# Nanobody design against a Terriglobia transcriptional repressor

Target, a transcriptional repressor from Terriglobia: MTKESFHVQSRNTRQKEAIRTAFLTEDRPLSPEETLNYAQEQVEGISIATIYRNISTLVEERWLTPVDIPGESTRYEVAGKGHHHHFRCNSCGKVFEMPGCGINGSNKPKLPRGFRATSHEFFLFGLCPSCK

Starting nanobody, numbered sequentially along the chain: DVQLVESGGGLVQPGGSLRLSCAASGDISSLIVLGWYRQAPGKQRELVATILGNGRTEYADSVKGRFTISRDNAKNTVYLQMNSLRPEDTAVYYCNAMKLGPNGPVDDYWGQGTLVTVSS

Here is the predicted structure of the unmutated complex.
């Protein structure tokens, strides 16, 4: 392994680790731009293209899963979490995890006659503690 | 599919200027990052500059202040204006586009490359 090859391998490993650390530390869905901002604190000069490529790899590895909020750009969160929902702050735009399912028991929605639900999505919008 | 066609490469003296163009066509509605990379003989391909859909730009330290990336949305074309060229800038320059895939992964698309030679 040449000196030049070793240096490139070490930087690529540091970049991937910085990105994983951003997701683990923030423990919420992050946009690629948010991920860049956190990762740049650990690895100088990391580019948005590097962020997108690493997110793509981590999704392929099933370490991250996409979070799609209607009308919003895709965010990503650590995979393997149980059923949960999301809260988006109207002020700062950050997205947070809400553990558990809010639709059960007496909270079940009424359906028109003959309809059968096979899935649901639940989003809340409001102000986070920092923006309230 | 996305097709990228570069143009504008050539031979130039040190201190000179070139403008590279990259025309994008095909299914371009979901491109999220456009950029230029370069590869010198015997070296790995390296990032030169990127531009996002919102106009944000990023540059490699080696080209900051000398190179400018821009885009013309009406022509679906991205440009790299290269000023104060040095022999170290000699490389094949590649246009790159990143497209968001259906399940979250990005797809990379590359042009054929255009050769830039900076020599006395």
């Amino acid at each position: 392994m040449t000196k030049e090859s070793f240096h490139v391998q070490s930087r690529n490993t540091r970049q991937k680790e910085a990105i994983r650390t951003a997701f683990l530390t923030e423990d919420r869905p992050l946009s690629p731009e948010e991920t860049l901002n956190y990762a740049q604190e650990q690895v100088e000069g990391i580019s948005i293209a590097t962020i997108y490529r690493n997110i793509s790899t981590l999704v392929e590895e099933r370490w991250l899963t996409p979070v799609d909020i209607p009308g919003e750009s895709t965010r990503y969160e650590v995979a393997g979490k149980g059923h949960h929902h999301h809260f988006r702050c109207n002020s700062c735009g950050k997205v947070f995890e809400m553990p558990g399912c809010g639709i059960n028991g007496s909270n079940k929605p009424k359906l028109p006659r003959g309809f059968r639900a096979t899935s649901h999505e639940f989003f809340l919008f409001g102000l986070c503690p920092s923006c309230k | 599919d996305v097709q990228l066609v570069e143009s504008g490469g050539g031979l130039v003296q040190p201190g000179g200027s070139l403008r590279l163009s990259c025309a994008a066509s095909g299914d371009i509605s979901s491109l999220i990052v456009l950029g230029w990379y370069r590869q010198a003989p015997g070296k790995q391909r390296e990032l030169v500059a990127t531009i996002l859909g919102n106009g944000r730009t990023e540059y490699a330290d080696s080209v900051k202040g000398r190179f400018t990336i821009s885009r013309d949305n009406a022509k679906n074309t991205v440009y790299l204006q290269m000023n104060s060229l040095r022999p170290e800038d000699t490389a094949v320059y590649y246009c790159n586009a990143m497209k968001l895939g259906p399940n979250g992964p990005v797809d990379d698309y590359w042009g054929q490359g255009t050769l830039v030679t900076v020599s006395s």

All structures and binding effects here are computed estimates, untested by experiment.

## CDR3 near target Val59 and Arg53

N103S shortens the binder's Asn103, which only grazes target Val59. The variant's predicted engagement with the target remains steady, and the working design is unchanged. Ser103 finds no lasting contact, so the original touch probably contributes little.

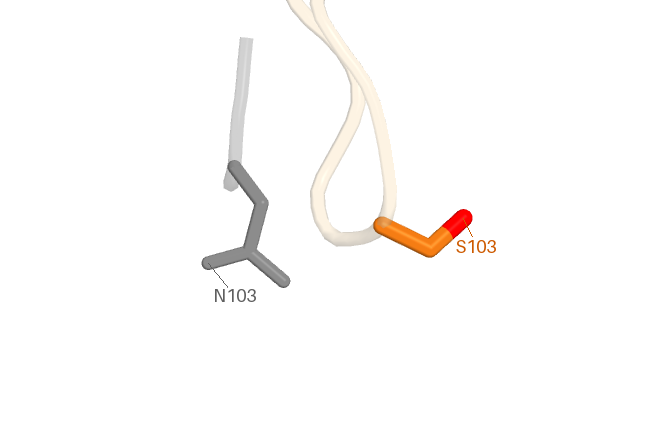
N103S, with the old binder overlaid on the new pose and no target residue near enough to draw (close-ups show old side chains in gray, new ones in orange and target residues in blue). In every panel, a dashed line is a polar contact in that particular model; the discussion ignores those that don't recur across predictions.

D108Y replaces the binder's Asp108, which forms a salt bridge with target Arg53. The result is likely a far poorer binder than the working design and is dropped. Modeling yields no reliable pose. Tyrosine is bulky and neutral, so losing the negative charge opposite the arginine is a plausible cause.

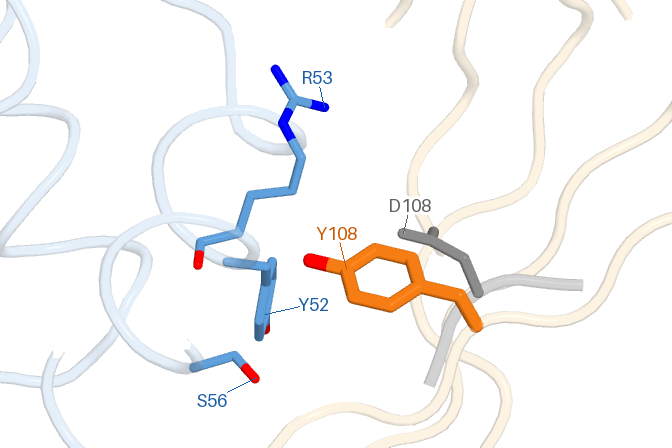
D108Y with target Tyr52, Arg53 and Ser56.

## CDR2 at target Ser47 and Ile48

L52F puts an aromatic ring in place of the binder's Leu52, which rests against target Ile48. This variant is predicted to engage much less strongly than the working design, so leucine stays. Its placement on the target is uncertain. Both residues are hydrophobic, which suggests that the problem is the size or flat shape of the ring.

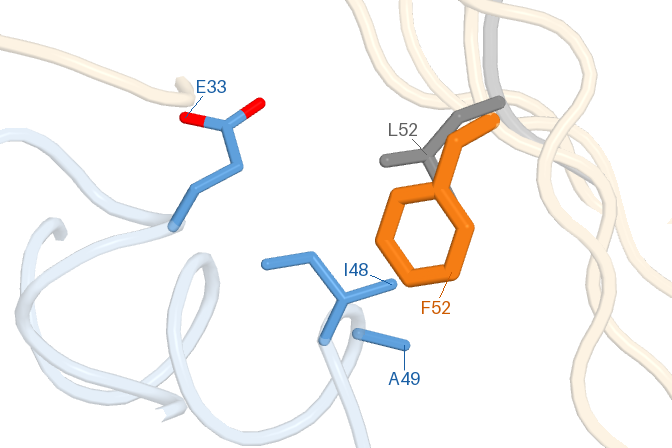
L52F overlaid on the earlier design's pose, with target Glu33, Ile48 and Ala49.

E58K reverses the charge of the binder's Glu58, which lies against target Ser47 and Ile48 and hydrogen-bonds to the Ile48 backbone. Predicted engagement fades sharply, and the replacement is discarded. No convincing complex emerges. A carboxylate can accept a hydrogen bond from a backbone NH, whereas lysine's charged amine can only donate, so this link is probably lost.

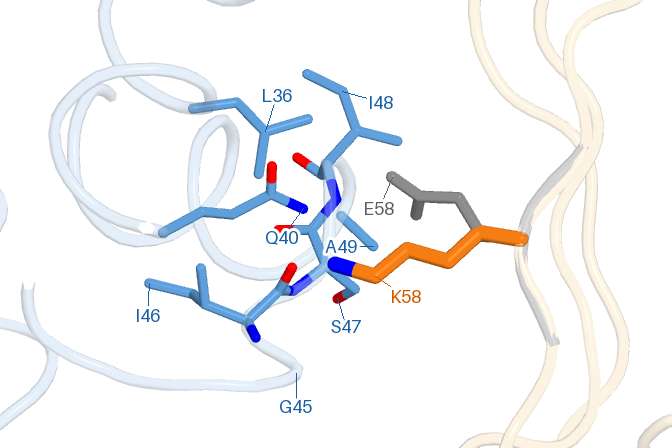
E58K overlaid on the earlier design's pose, with target residues including Ser47, Ile48 and Ala49.

## CDR3 near target Tyr52, Val59 and Tyr76

V106P changes the binder's Val106, which sits against target Tyr52. The variant is likely a poorer binder than the working design and is set aside. It has no dependable pose. Proline restricts the backbone and, directly after Pro105, may keep the loop from presenting a well-fitting side chain to the tyrosine.

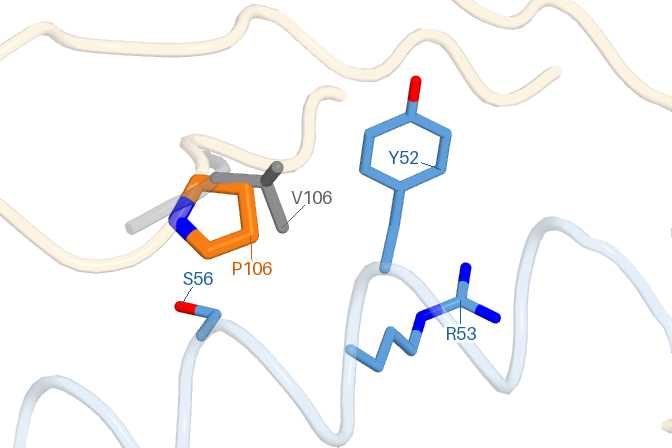
V106P overlaid on the earlier design's pose, with target Tyr52, Arg53 and Ser56.

G104A adds a methyl group to the binder's Gly104, which just brushes target Tyr76. The variant is expected to engage about as strongly as the working design and is not adopted. Ala104 now packs against Tyr76, while contact with target Ser56 passes from binder Pro105 to Val106. The loop appears to rearrange its contacts without a net benefit.

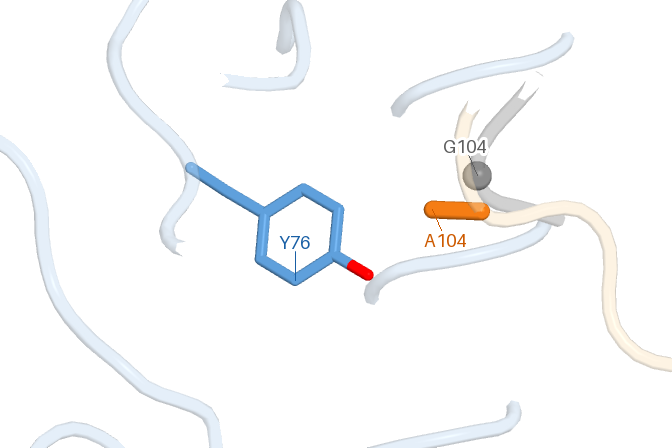
G104A with target Tyr76.

N103Y places a large ring at the binder's Asn103, the residue skimming target Val59. Predicted engagement holds level, and asparagine stays. Tyr103 makes only glancing contact with target Pro66 and Asp68. Since serine and tyrosine are both tolerated, this position probably lies at the margin of the interface.

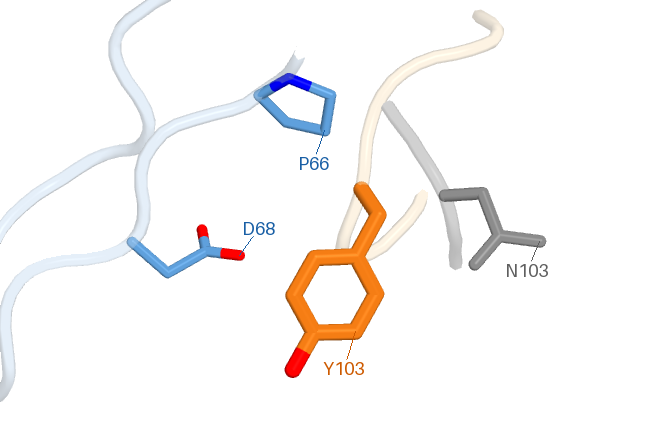
N103Y with target Pro66 and Asp68.

## CDR2 at the target Ile48 backbone

E58M substitutes a nonpolar chain of similar length for the binder's Glu58, with its packing on target Ser47 and Ile48 and its backbone hydrogen bond. This is likely a much poorer binder than the working design and is not kept. The model cannot place it with confidence. Methionine could supply packing but accepts hydrogen bonds poorly, which points to the carboxylate as the important feature.

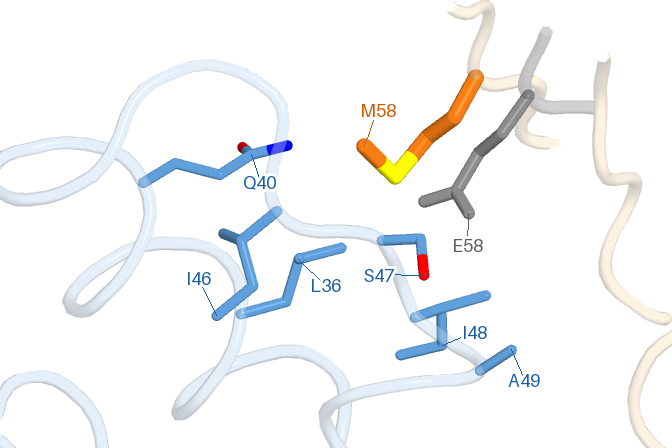
E58M with target residues including Leu36, Ser47 and Ile48.

E58Y offers the same target pair, Ser47 and Ile48, an aromatic ring with a hydroxyl in place of binder Glu58. The variant is predicted to engage less strongly than the working design, so glutamate remains. The pose is again unreliable. The predicted loss is smaller than with lysine or methionine, but none of the three seems to reproduce glutamate's reach and hydrogen bonding.

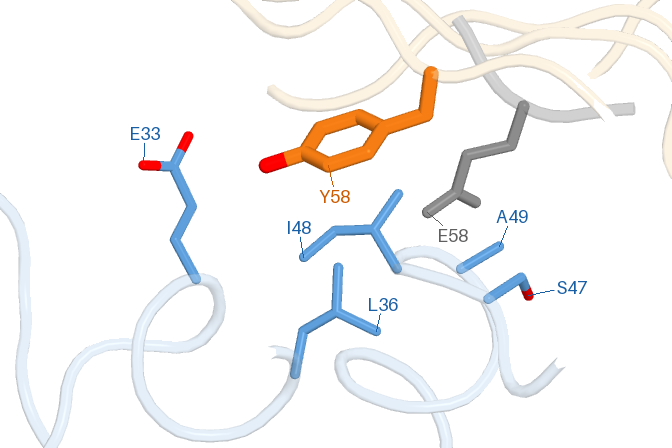
E58Y with target residues including Leu36, Ser47 and Ile48.

## CDR3 and CDR1 around target Tyr52

V106Y enlarges the binder's Val106 where it meets target Tyr52. Modeled engagement weakens, and the replacement is left out. No well-defined pose is found. Two aromatic rings can stack, but there may be too little room here. Together with the proline result, this suggests a preference for a compact side chain on an ordinary backbone.

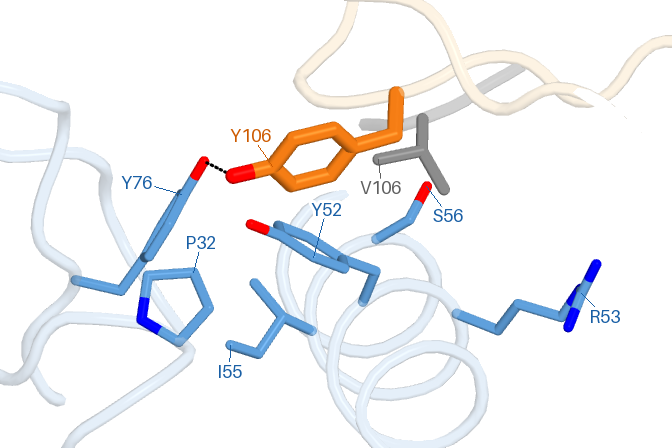
V106Y with target residues including Tyr52, Arg53 and Ser56.

I32V trims one methyl group from the binder's Ile32 in CDR1, which also contacts target Tyr52. The variant is likely a far better binder and becomes the working design. Val32 still lies against Tyr52. Elsewhere, binder Leu52 gains packing with target Glu33, and binder Asn96 loses its hydrogen bond to target Arg53. The smaller side chain may let the nanobody settle into a better fit, though these contacts do not readily explain so large an effect.

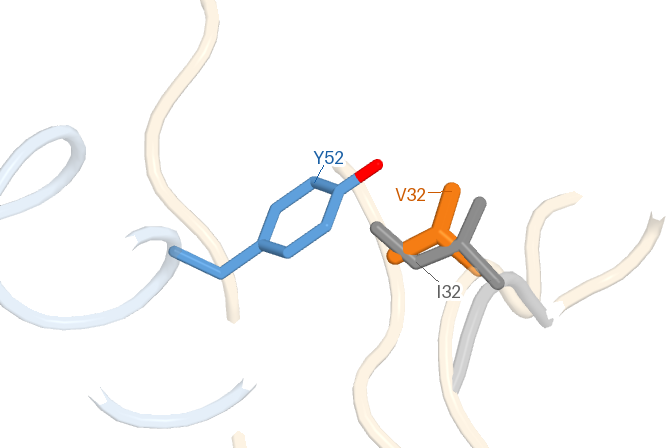
I32V with target Tyr52.

## CDR3 along the target helix and at Thr74

D108E lengthens the binder's Asp108, the salt-bridge partner of target Arg53, by one methylene. The variant is predicted to engage more strongly than the working design, and the replacement is carried forward with I32V. Glu108 keeps the salt bridge and also packs against the arginine. Unlike tyrosine, it preserves the charge, and its extra reach probably allows closer contact.

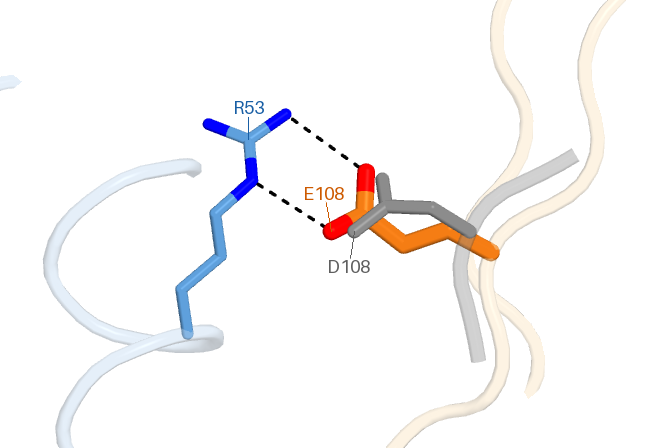
D108E with target Arg53.

P105T replaces the binder's Pro105, which in the working design touches target Ser56, Val59 and Glu60. Predicted engagement intensifies, and Thr105 joins the working design. It retains the Ser56 and Val59 contacts but gives up Glu60, so added contact is not the explanation. Threonine frees the backbone from the proline ring, which may let the loop lie more comfortably along the helix.

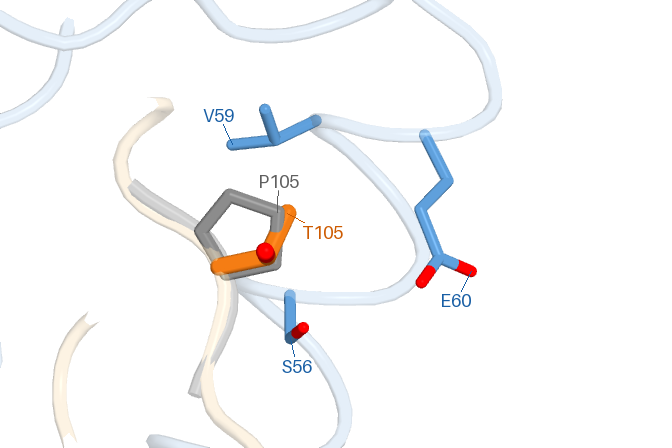
P105T with target Ser56, Val59 and Glu60.

L100F introduces a ring at the binder's Leu100, which lightly touches target Thr74 and Tyr76. The variant is likely a poorer binder than the working design, and leucine is retained. Phe100 packs against target Tyr52 and Thr74, so the contacts alone do not account for the loss. The ring may disturb the other binder residues gathered around Tyr52.

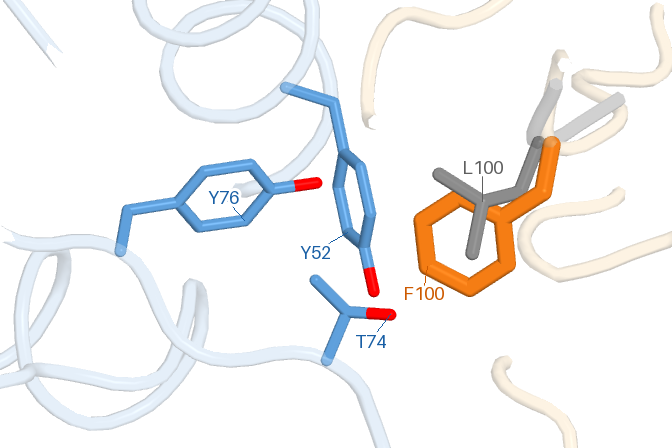
L100F with target Tyr52, Thr74 and Tyr76.

## CDR1 against target Tyr52

V33K puts a long, positively charged chain at the binder's Val33, which rests on target Tyr52. This variant is expected to engage far less strongly than the working design and is rejected. It has no trustworthy pose. Lysine probably fits badly in a compact, nonpolar contact, where its charge would be costly to bury.

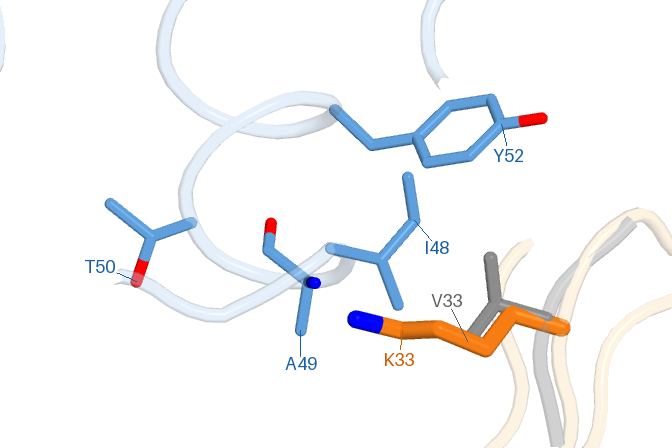
V33K overlaid on the earlier design's pose, with target Ile48, Ala49, Thr50 and Tyr52.

## The resulting interface

The best design combines I32V, D108E and P105T. It is predicted to bind far better than the starting nanobody, and its interface is modeled with confidence.

Its sequence: DVQLVESGGGLVQPGGSLRLSCAASGDISSLVVLGWYRQAPGKQRELVATILGNGRTEYADSVKGRFTISRDNAKNTVYLQMNSLRPEDTAVYYCNAMKLGPNGTVDEYWGQGTLVTVSS

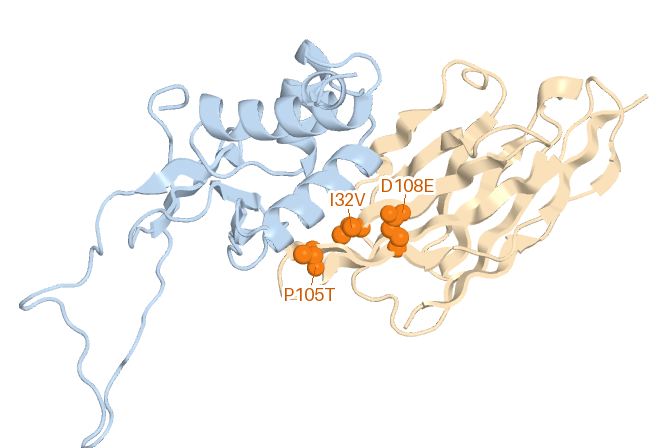
The whole final complex, with the target in pale blue, the binder in pale orange and side chains that differ from the start as orange spheres.

The predictions favor compact, nonpolar side chains around target Tyr52, supplied by binder Val32, Val33 and Val106. Binder Met98 adds packing against target Ala49, Tyr52 and Arg53, although it was never varied. Target Arg53 is best served by an acidic partner at binder position 108, with glutamate preferred to aspartate, and it also hydrogen-bonds to framework Tyr37.

At target Ile48, the models favor binder Leu52 for packing and Glu58 for a hydrogen bond to the backbone. Nearby, target Glu33 forms a hydrogen bond with binder Asn54 and a salt bridge with binder Arg56, neither of which was varied. In CDR3, threonine is preferred to proline at 105, opposite target Ser56 and Val59. Backbone hydrogen bonds link binder Gly104 to target Tyr76 and binder Val106 to target Ser56.

Binder position 103 tolerates small and large side chains, and 104 accepts alanine, all without predicted gain. The predictions argue against aromatic rings at binder positions 52, 100, 106 and 108, proline at 106, lysine at 33, and giving up the carboxylate at 58.